# Fitting a minibinder to an H/ACA ribonucleoprotein subunit

The surface this binder covers is mostly helical, with nonpolar side chains lying among glutamates, asparagines and a histidine. It belongs to H/ACA ribonucleoprotein complex subunit 2-like protein isoform X1, from Copidosoma floridanum.

Target sequence: MVEETKVKMELDHDTQDNLDRSIVKETSHEEKLLIANAIAQPMAPKKLAKKIYKCVKRASKNKGCLRNGLKDVQKHIRKGETGIVVFAGDVNPIEIMCHLPVVCENKNIPYCYTPSRQDIGAALGVKRGSLMVLIKKHSDYKDLYEEIKSAMEVLSSPL

Starting design, an 82-residue minibinder: SEEREKEVYLRVFKKRIKSLRRVKKIIKDPKKFDEFSDEILKGFHKYVKSELILDELEELSKKVDSFSSYIVKKFIKIIKSQ

Here is the predicted structure of the unmutated complex.
């Protein structure tokens, strides 16, 4: 009885929970991010992500050049709008976005993920973050747009 | 066209297998991994006409490594259970 209780206490939530609380909080947060990023492929490298955020910011200042949000982007793609698409790579639960690359691929729209919904949102000037944006081509940022588009196409290449 | 849709569905599904392989390295508990992968596959089936590629999925399950085959068979089961 005592030895069984002692073994159970060594494996019990209380002892394991104290050690796991300090480690698991950090590991669980990092683990959730790693899981989301593992699903969010292709992921833009750091340099490309920075260019994407610059392009989002410029597109947001030009009316009609940026679509934001899961419903709005899908609606406009369905209507025939094209461009490049950026997904947030830290969405929880990520399964709500797992089919969205199909939408882009059906219409030959280049796409990739960036690490943080908050960084996409910051580029737009919104506090909540953003899960998905469509960036339409415009003369104000044409060179940047084409650079990003070419990079996205390389990321999606099957090689 | 239907042929294009099938091609796209298969290509995206194969990317999900690759992604789930990465997740397997993160979620060590087999039970938790199965719960997570089931949710991913159910989410994919919810928004994609996956039944269109059942024949291709059956063939794929015979041609791939054991992990990929396991994921493909899970997906087939989900599609057939509606």
């Amino acid at each position: 009885m005592v030895e069984e209780t002692k073994v159970k206490m060594e494996l019990d939530h209380d002892t394991q929970d104290n050690l796991d609380r300090s480690i698991v909080k950090e590991t669980s947060h990092e683990e959730k991010l790693l899981i989301a990023n593992a699903i969010a492929q292709p992921m833009a490298p750091k340099k490309l992500a920075k260019k994407i955020y610059k392009c989002v910011k410029r597109a947001s200042k030009n009316k009609g050049c940026l679509r934001n949000g899961l419903k709005d982007v899908q609606k406009h793609i369905r209507k025939g709008e094209t461009g490049i698409v950026v997904f947030a790579g830290d969405v929880n639960p990520i399964e709500i976005m797992c089919h969205l690359p199909v939408v882009c691929e059906n219409k030959n729209i280049p796409y990739c993920y960036t690490p943080s919904r908050q960084d996409i949102g910051a580029a737009l000037g919104v506090k909540r973050g953003s899960l998905m944006v469509l960036i339409k081509k415009h003369s104000d940022y044409k060179d940047l747009y084409e650079e990003i588009k070419s990079a996205m196409e390389v990321l999606s290449s099957p090689l | 066209s239907e042929e294009r849709e099938k091609e796209v569905y298969l290509r995206v599904f194969k990317k999900r297998i690759k992604s789930l392989r990465r997740v397997k390295k993160i979620i060590k508990d087999p039970k938790k991994f199965d719960e997570f992968s089931d949710e991913i596959l159910k989410g994919f089936h919810k928004y994609v006409k996956s039944e269109l590629i059942l024949d291709e999925l059956e063939e794929l399950s015979k041609k791939v490594d054991s992990f990929s085959s396991y994921i493909v068979k899970k997906f087939i089961k989900i599609i057939k259970s509606q």

The binder's first helix runs from the target's E105 and V102, past C98, to A38 and I35. Its second helix faces the target's I39, E95 and H99. Every structure here is a computer model, and every effect on binding is predicted from those models, not measured. Each mutant is built on the current lead, the best design so far, and compared with it.

## Y47→K

What happens when Y47, in the binder's second helix, becomes lysine? Predicted affinity decreases sharply. The tyrosine rests against the target's H99, and the mutant has no reliable modelled pose. Losing the ring may matter in this sequence, but without a pose the cause stays uncertain.

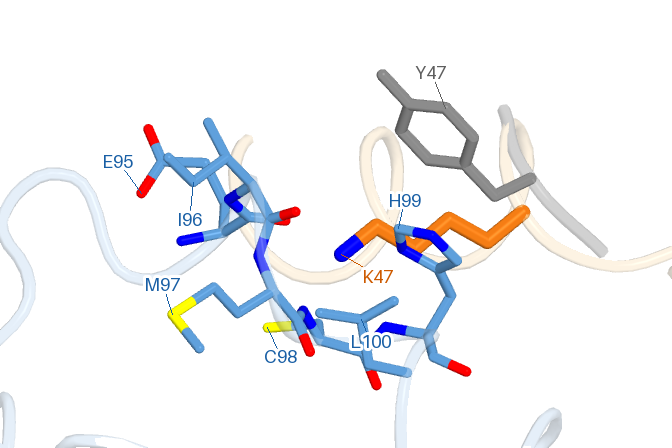
Y47→K laid onto the earlier design's pose near the target's H99, with the old side chain gray, the new one orange and target residues blue. Throughout, dashed lines are the polar contacts of just the one model drawn; some don't hold up in repeat predictions, and the text doesn't count them.

## E39→R

Does reversing the charge of the binder's E39 matter? Predicted affinity holds steady. The glutamate sits near the like-charged target E95, and arginine turns that pairing into a salt bridge. Binder R16 also gains a hydrogen bond to the backbone of target I39. The chemistry looks favorable, yet the starting design remains the lead.

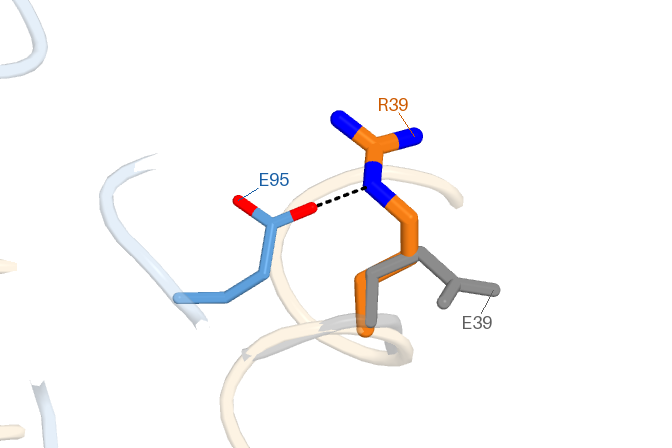
E39→R beside the target's E95.

## V23→I, I26→V and E39→Y

How do two small swaps in the first helix fare alongside a tyrosine in the second? The result is a large decrease in predicted affinity. In the lead, binder V23 lies against target I35 and I39, and binder I26 against E31, L34 and I35. The mutant cannot be placed with confidence. Reshaping these side chains may spoil a close fit, though the tyrosine could also be responsible.

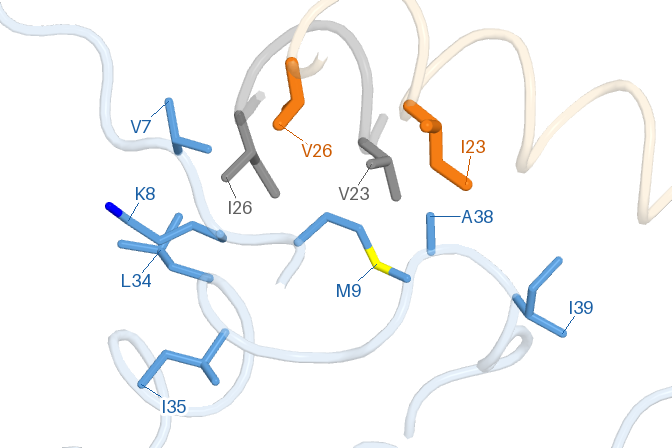
V23→I and I26→V near the target's L34, I35, A38 and I39.

## K74→R

What about arginine for K74, in the binder's fourth helix? Predicted affinity is essentially unchanged. Neither side chain keeps contact with the target. Elsewhere, binder V12 reaches target E105 and binder S19 loses its hydrogen bond to the backbone of target A38, with no net effect.

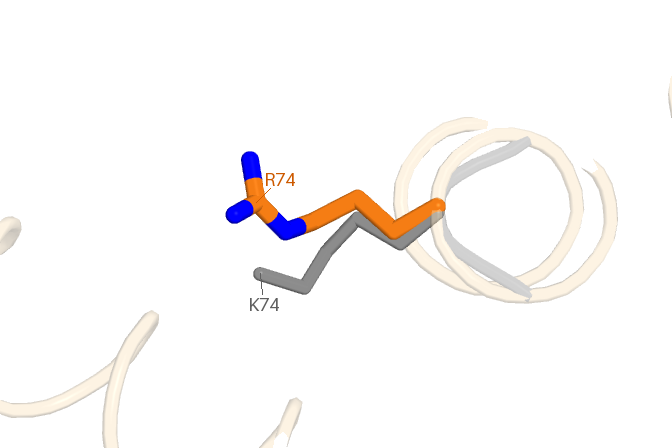
K74→R with the old binder laid onto the new pose and no target residue close enough to draw.

## V8→E, K15→R and R22→M

What follows from these swaps along the first helix? Predicted affinity decreases steeply, and no dependable pose emerges. In the lead, binder V8 touches target V102 and E105, K15 forms a salt bridge with E105, and R22 hydrogen-bonds to the backbone of A38. Glutamate would bring negative charge toward E105, and methionine cannot donate arginine's hydrogen bond. Either could hurt, but the swaps are not separated.

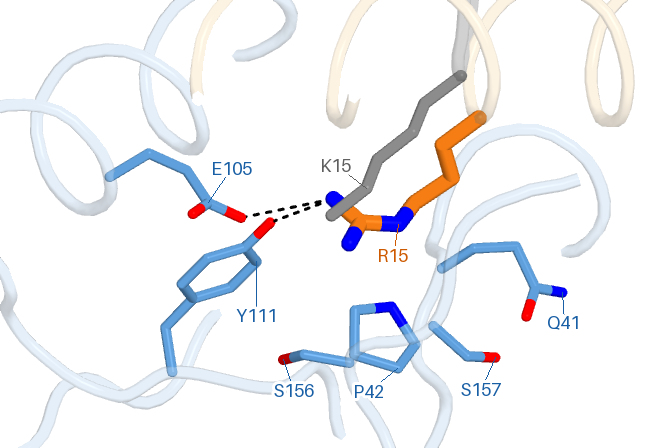
K15→R near the target's E105, Y111 and S156.

## E39→D

Does a shorter acid at binder position 39 make a difference? Predicted affinity stays level. Aspartate makes no lasting contact, so the close approach to the target's negative E95 disappears. Since neither removing nor reversing that pairing helps, it probably costs little.

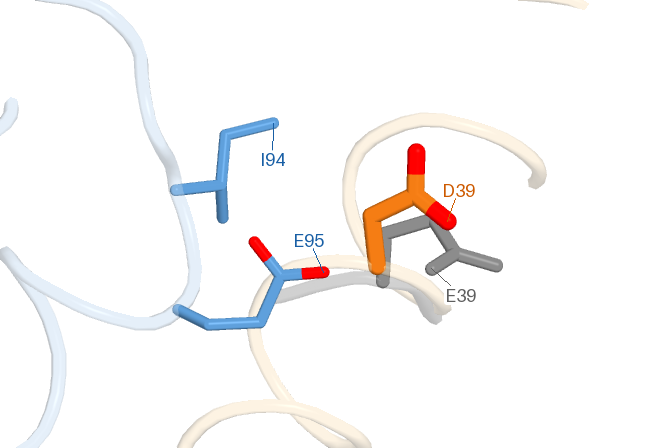
E39→D near the target's I94 and E95.

## R16→M

What does methionine do in place of R16, midway along the first helix? Predicted affinity increases, and this mutant becomes the lead. Arginine leans on the target's C98 and hydrogen-bonds to its backbone, whereas methionine only grazes it. Binder V12 gains contact with target E105, and binder E39 no longer crowds target E95.

Both side effects have appeared before without benefit, so the contacts do not explain the gain. One possibility is that an uncharged side chain is cheaper to shield from water beside C98.

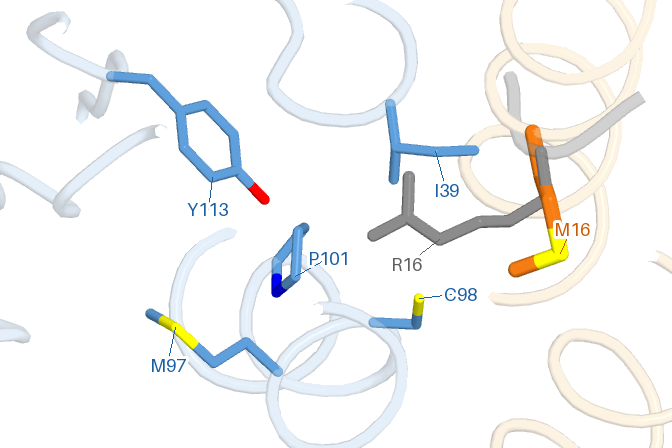
R16→M near the target's I39, C98 and P101.

## Y47→K with M16 in place

How does lysine at binder position 47 fare in the current lead? Predicted affinity hardly moves, and the lead keeps its tyrosine. Lysine lies against the target's H99 as the ring does, presumably using its hydrocarbon stem. The same swap was very costly in the starting design, so its effect depends on the surrounding sequence.

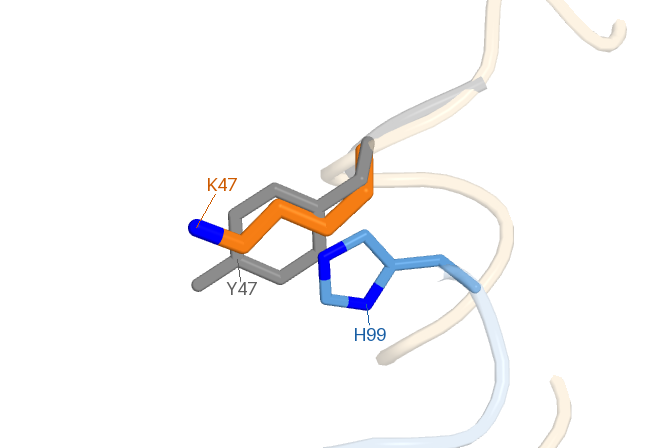
Y47→K beside the target's H99.

## R4→H and Y47→K

And if that lysine comes with histidine at position 4, early in the first helix? The pair increases predicted affinity, and both swaps enter the lead. Binder R4 hydrogen-bonds to the target's N108 and the backbone of E105. H4 bonds instead to the side chain and backbone of N106, while binder K47 stays against target H99. Lysine alone changed little on this background, which points to histidine, perhaps because its shorter polar side chain suits N106.

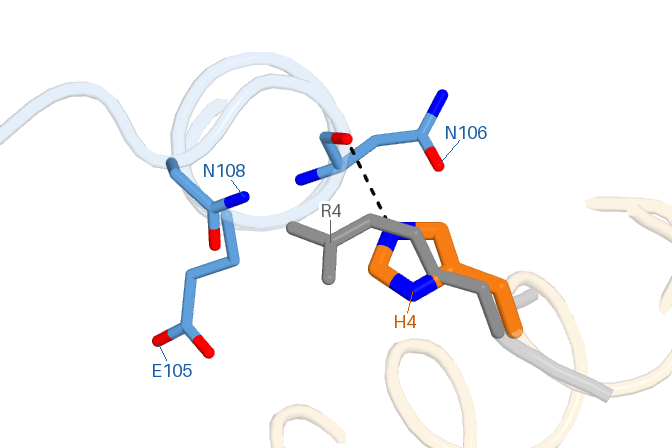
R4→H near the target's E105, N106 and N108.

## H4→G and R11→Y

What comes of glycine at binder position 4 together with tyrosine at 11? Predicted affinity decreases. Glycine loses the hydrogen bonds to target N106. Tyrosine touches target E105 but cannot replace arginine's salt bridge, and binder K15 loses its bridge to E105 too. These polar losses plausibly explain the decline, although neither swap is isolated.

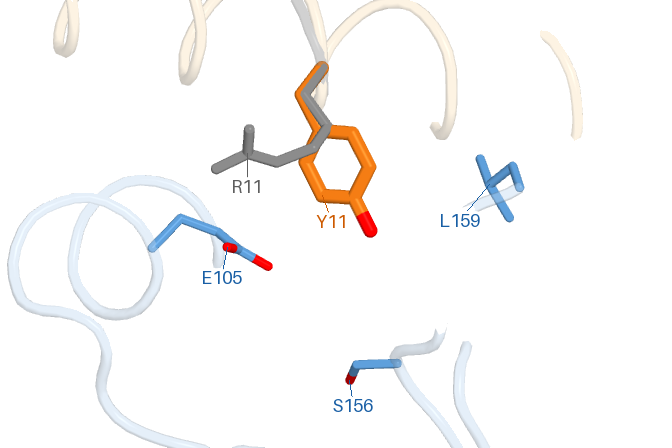
R11→Y near the target's E105, S156 and L159, with the old binder laid onto the new pose.

## V8→R and I27→G

How does the binder respond to arginine at 8 and glycine in the loop after its first helix? A large decrease in predicted affinity follows, and the pose becomes uncertain. In the lead, binder V8 nestles against target V102, E105 and N106, while binder I27 covers target I35. Arginine may be too long and polar for the first spot, and glycine has no side chain to offer the second.

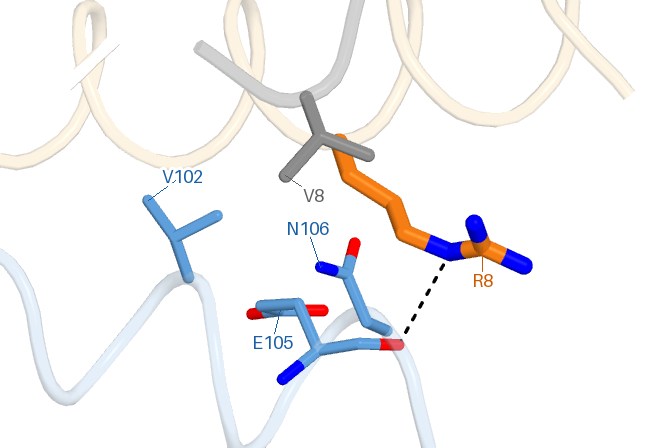
V8→R near the target's V102, E105 and N106.

## I26→W, K32→Y and I40→H

What happens when rings replace these three binder side chains? Predicted affinity decreases greatly. At 26, isoleucine meets target L34 and I35, but tryptophan keeps only L34. Y32 brushes target I35, where lysine had no regular partner. At 40, histidine trades target E95 and C98 for I39 and I94.

The whole binder shifts, bringing its F36 onto target I94 and its F44 onto target C98. The rings may simply not fit the original arrangement.

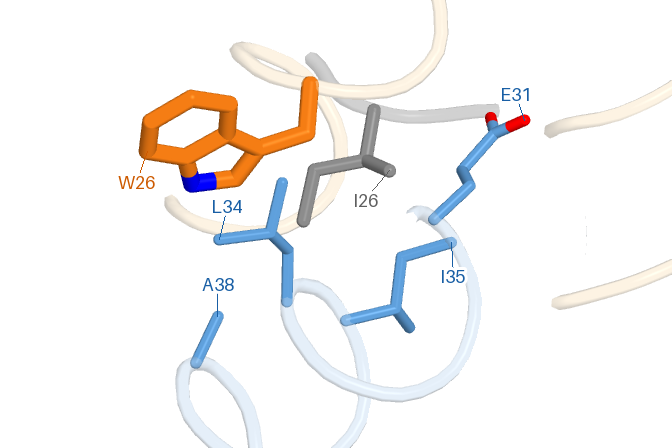
I26→W near the target's E31, L34, I35 and A38.

## S37→A

Does alanine for S37, in the second helix, change anything? Predicted affinity stays about the same. Neither residue engages the target, and alanine's usual preference for helices brings no visible benefit.

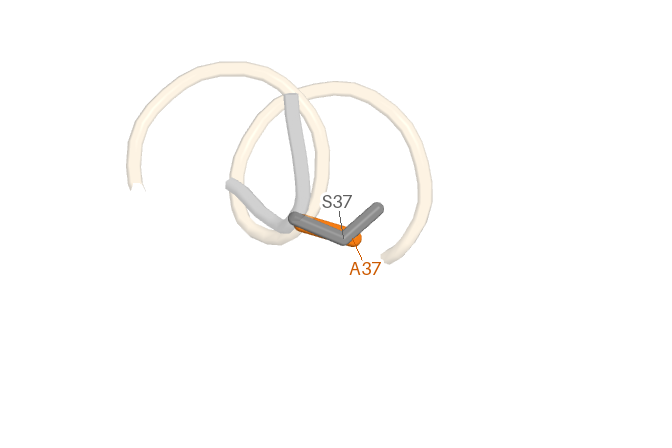
S37→A, with no target residue close enough to draw.

## K15→E and E39→A

What if the binder's K15 turns acidic while E39 loses its charge? There is no appreciable change in predicted affinity. Position 15 gives up its salt bridge to target E105, and position 39 only skims target E95 before and after. Binder R11 gains a hydrogen bond to target Y111, and binder F44 replaces I40 against target C98. The K15 bridge appears dispensable, though these gains may mask a cost.

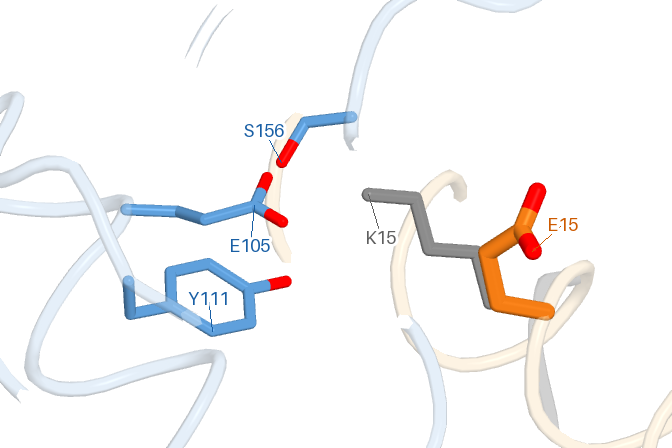
K15→E near the target's E105, Y111 and S156.

## R22→E and F36→L

How do glutamate at binder position 22 and leucine at 36 fare together? They bring a steep decrease in predicted affinity. Binder R22 hydrogen-bonds to the backbone of target A38 and lies against Q41, while glutamate scarcely reaches A38. Binder F36 spans target I35 and I39, but the smaller leucine covers only I35. Binder I40 also slips from target E95 and C98 to I94. Either swap could be loosening this end of the interface.

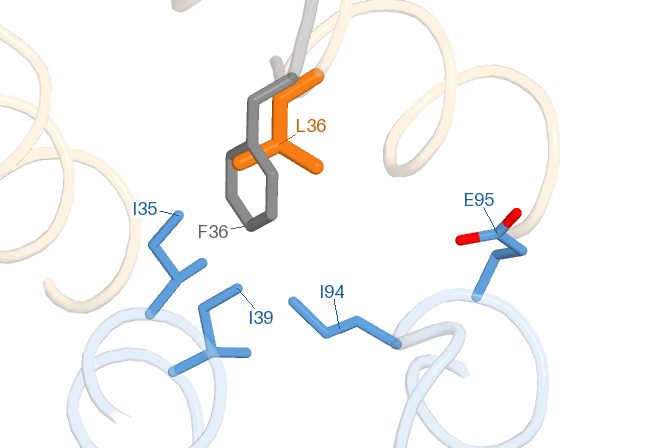
F36→L near the target's I35, I39, I94 and E95.

## V8→D

What does aspartate alone do at binder position 8? Predicted affinity decreases sharply, with no trustworthy pose. Valine fits against the target's V102, E105 and N106, where aspartate would put a charge beside both a nonpolar side chain and another acid. Mutants carrying glutamate or arginine here also fared very poorly, suggesting a need for a compact, uncharged residue.

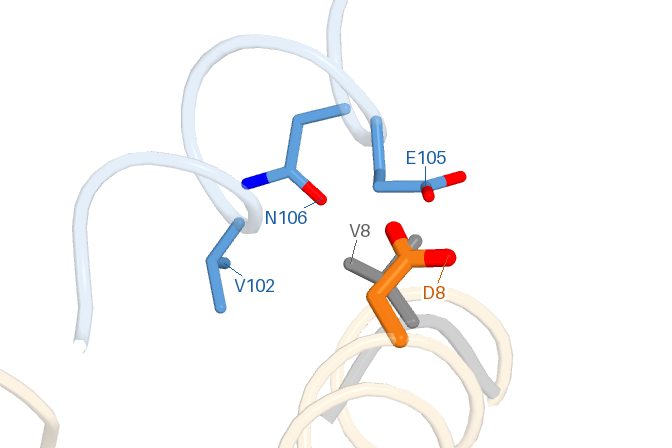
V8→D near the target's V102, E105 and N106.

## S19→A, K32→E and E39→R

What is the effect of alanine in the first helix with two charge reversals in the second? Predicted affinity increases, and all three swaps join the lead. Binder A19 contacts target I39 as serine did, but with a nonpolar methyl group. Binder R39 forms a salt bridge with target E95. Binder E32, replacing a lysine with no lasting contact, sits near the like-charged target E31, which looks unfavorable. E39→R alone made no difference in the starting design, so the gain cannot be assigned to it, or to either other swap.

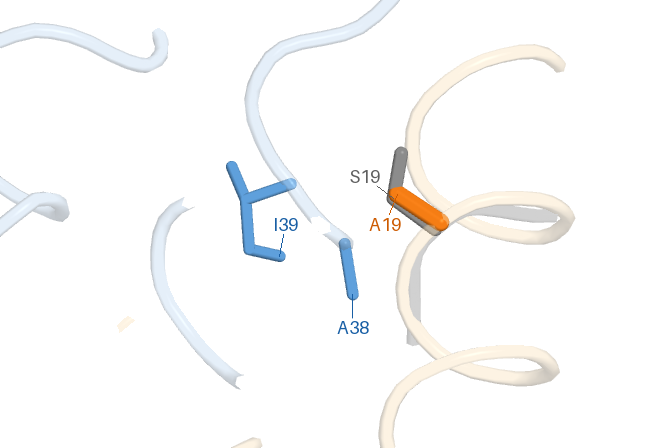
S19→A beside the target's A38 and I39.

## R11→I

What happens when isoleucine replaces the binder's R11? Predicted affinity decreases, and the lead keeps arginine. The salt bridge to target E105 gives way to a faint contact, and an added hydrogen bond from binder H4 to target N106 does not compensate. Together with the tyrosine mutant, this suggests that positive charge matters at 11.

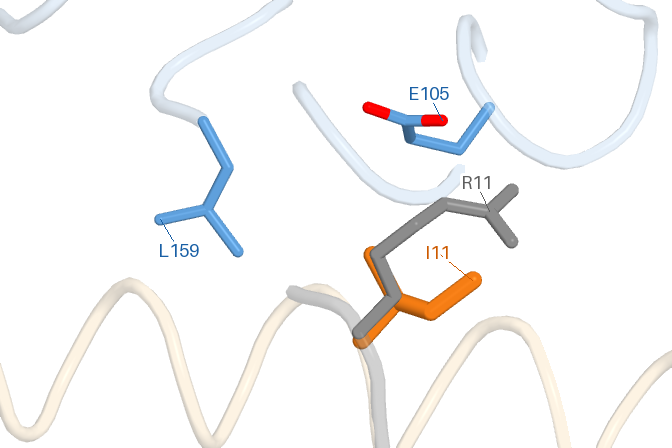
R11→I near the target's E105 and L159.

## The best design overall

The best design carries R4→H, R16→M, S19→A, K32→E, E39→R and Y47→K. Its predicted affinity is far higher than that of the starting design, and its interface is modelled with confidence.

Final sequence: SEEHEKEVYLRVFKKMIKALRRVKKIIKDPKEFDEFSDRILKGFHKKVKSELILDELEELSKKVDSFSSYIVKKFIKIIKSQ

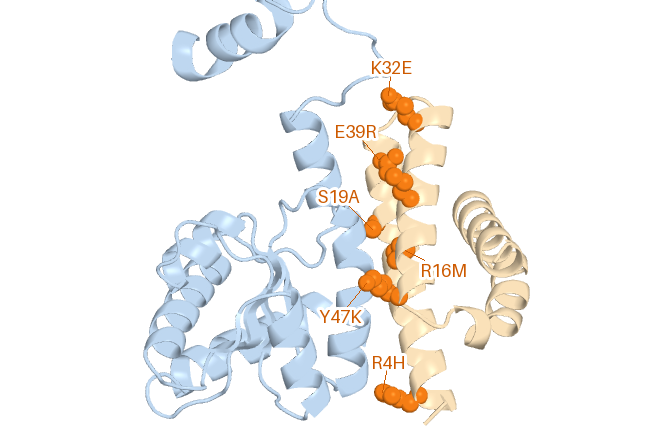
The whole final complex, with the target pale blue, the binder pale orange and side chains that differ from the start shown as orange spheres.

## What this target wants from a binder

The predictions favor nonpolar cover over two patches. Binder V8, Y9, V12 and F44 gather around target V102, while binder A19, V23, I26, I27 and F36 cover target L34, I35 and I39. Binder I40 lies between them, against target E95 and C98. The evidence is clearest for a compact, uncharged residue at 8, since the other packing positions were changed only in groups or left untested.

Around those patches, the models favor arginine at binder position 11 for target E105, histidine at 4 for target N106, and methionine over arginine at 16. Arginine at 22, bonded to the backbone of target A38, also seems worth keeping. Binder positions 15 and 39 look more forgiving despite their salt bridges, and lysine at 47 is tolerated once M16 is present.

The predictions argue against charge at binder position 8 and against losing the charge at 11. More tentatively, they discourage bulky rings at 26 and 40, and trimming the side chains at 27 and 36.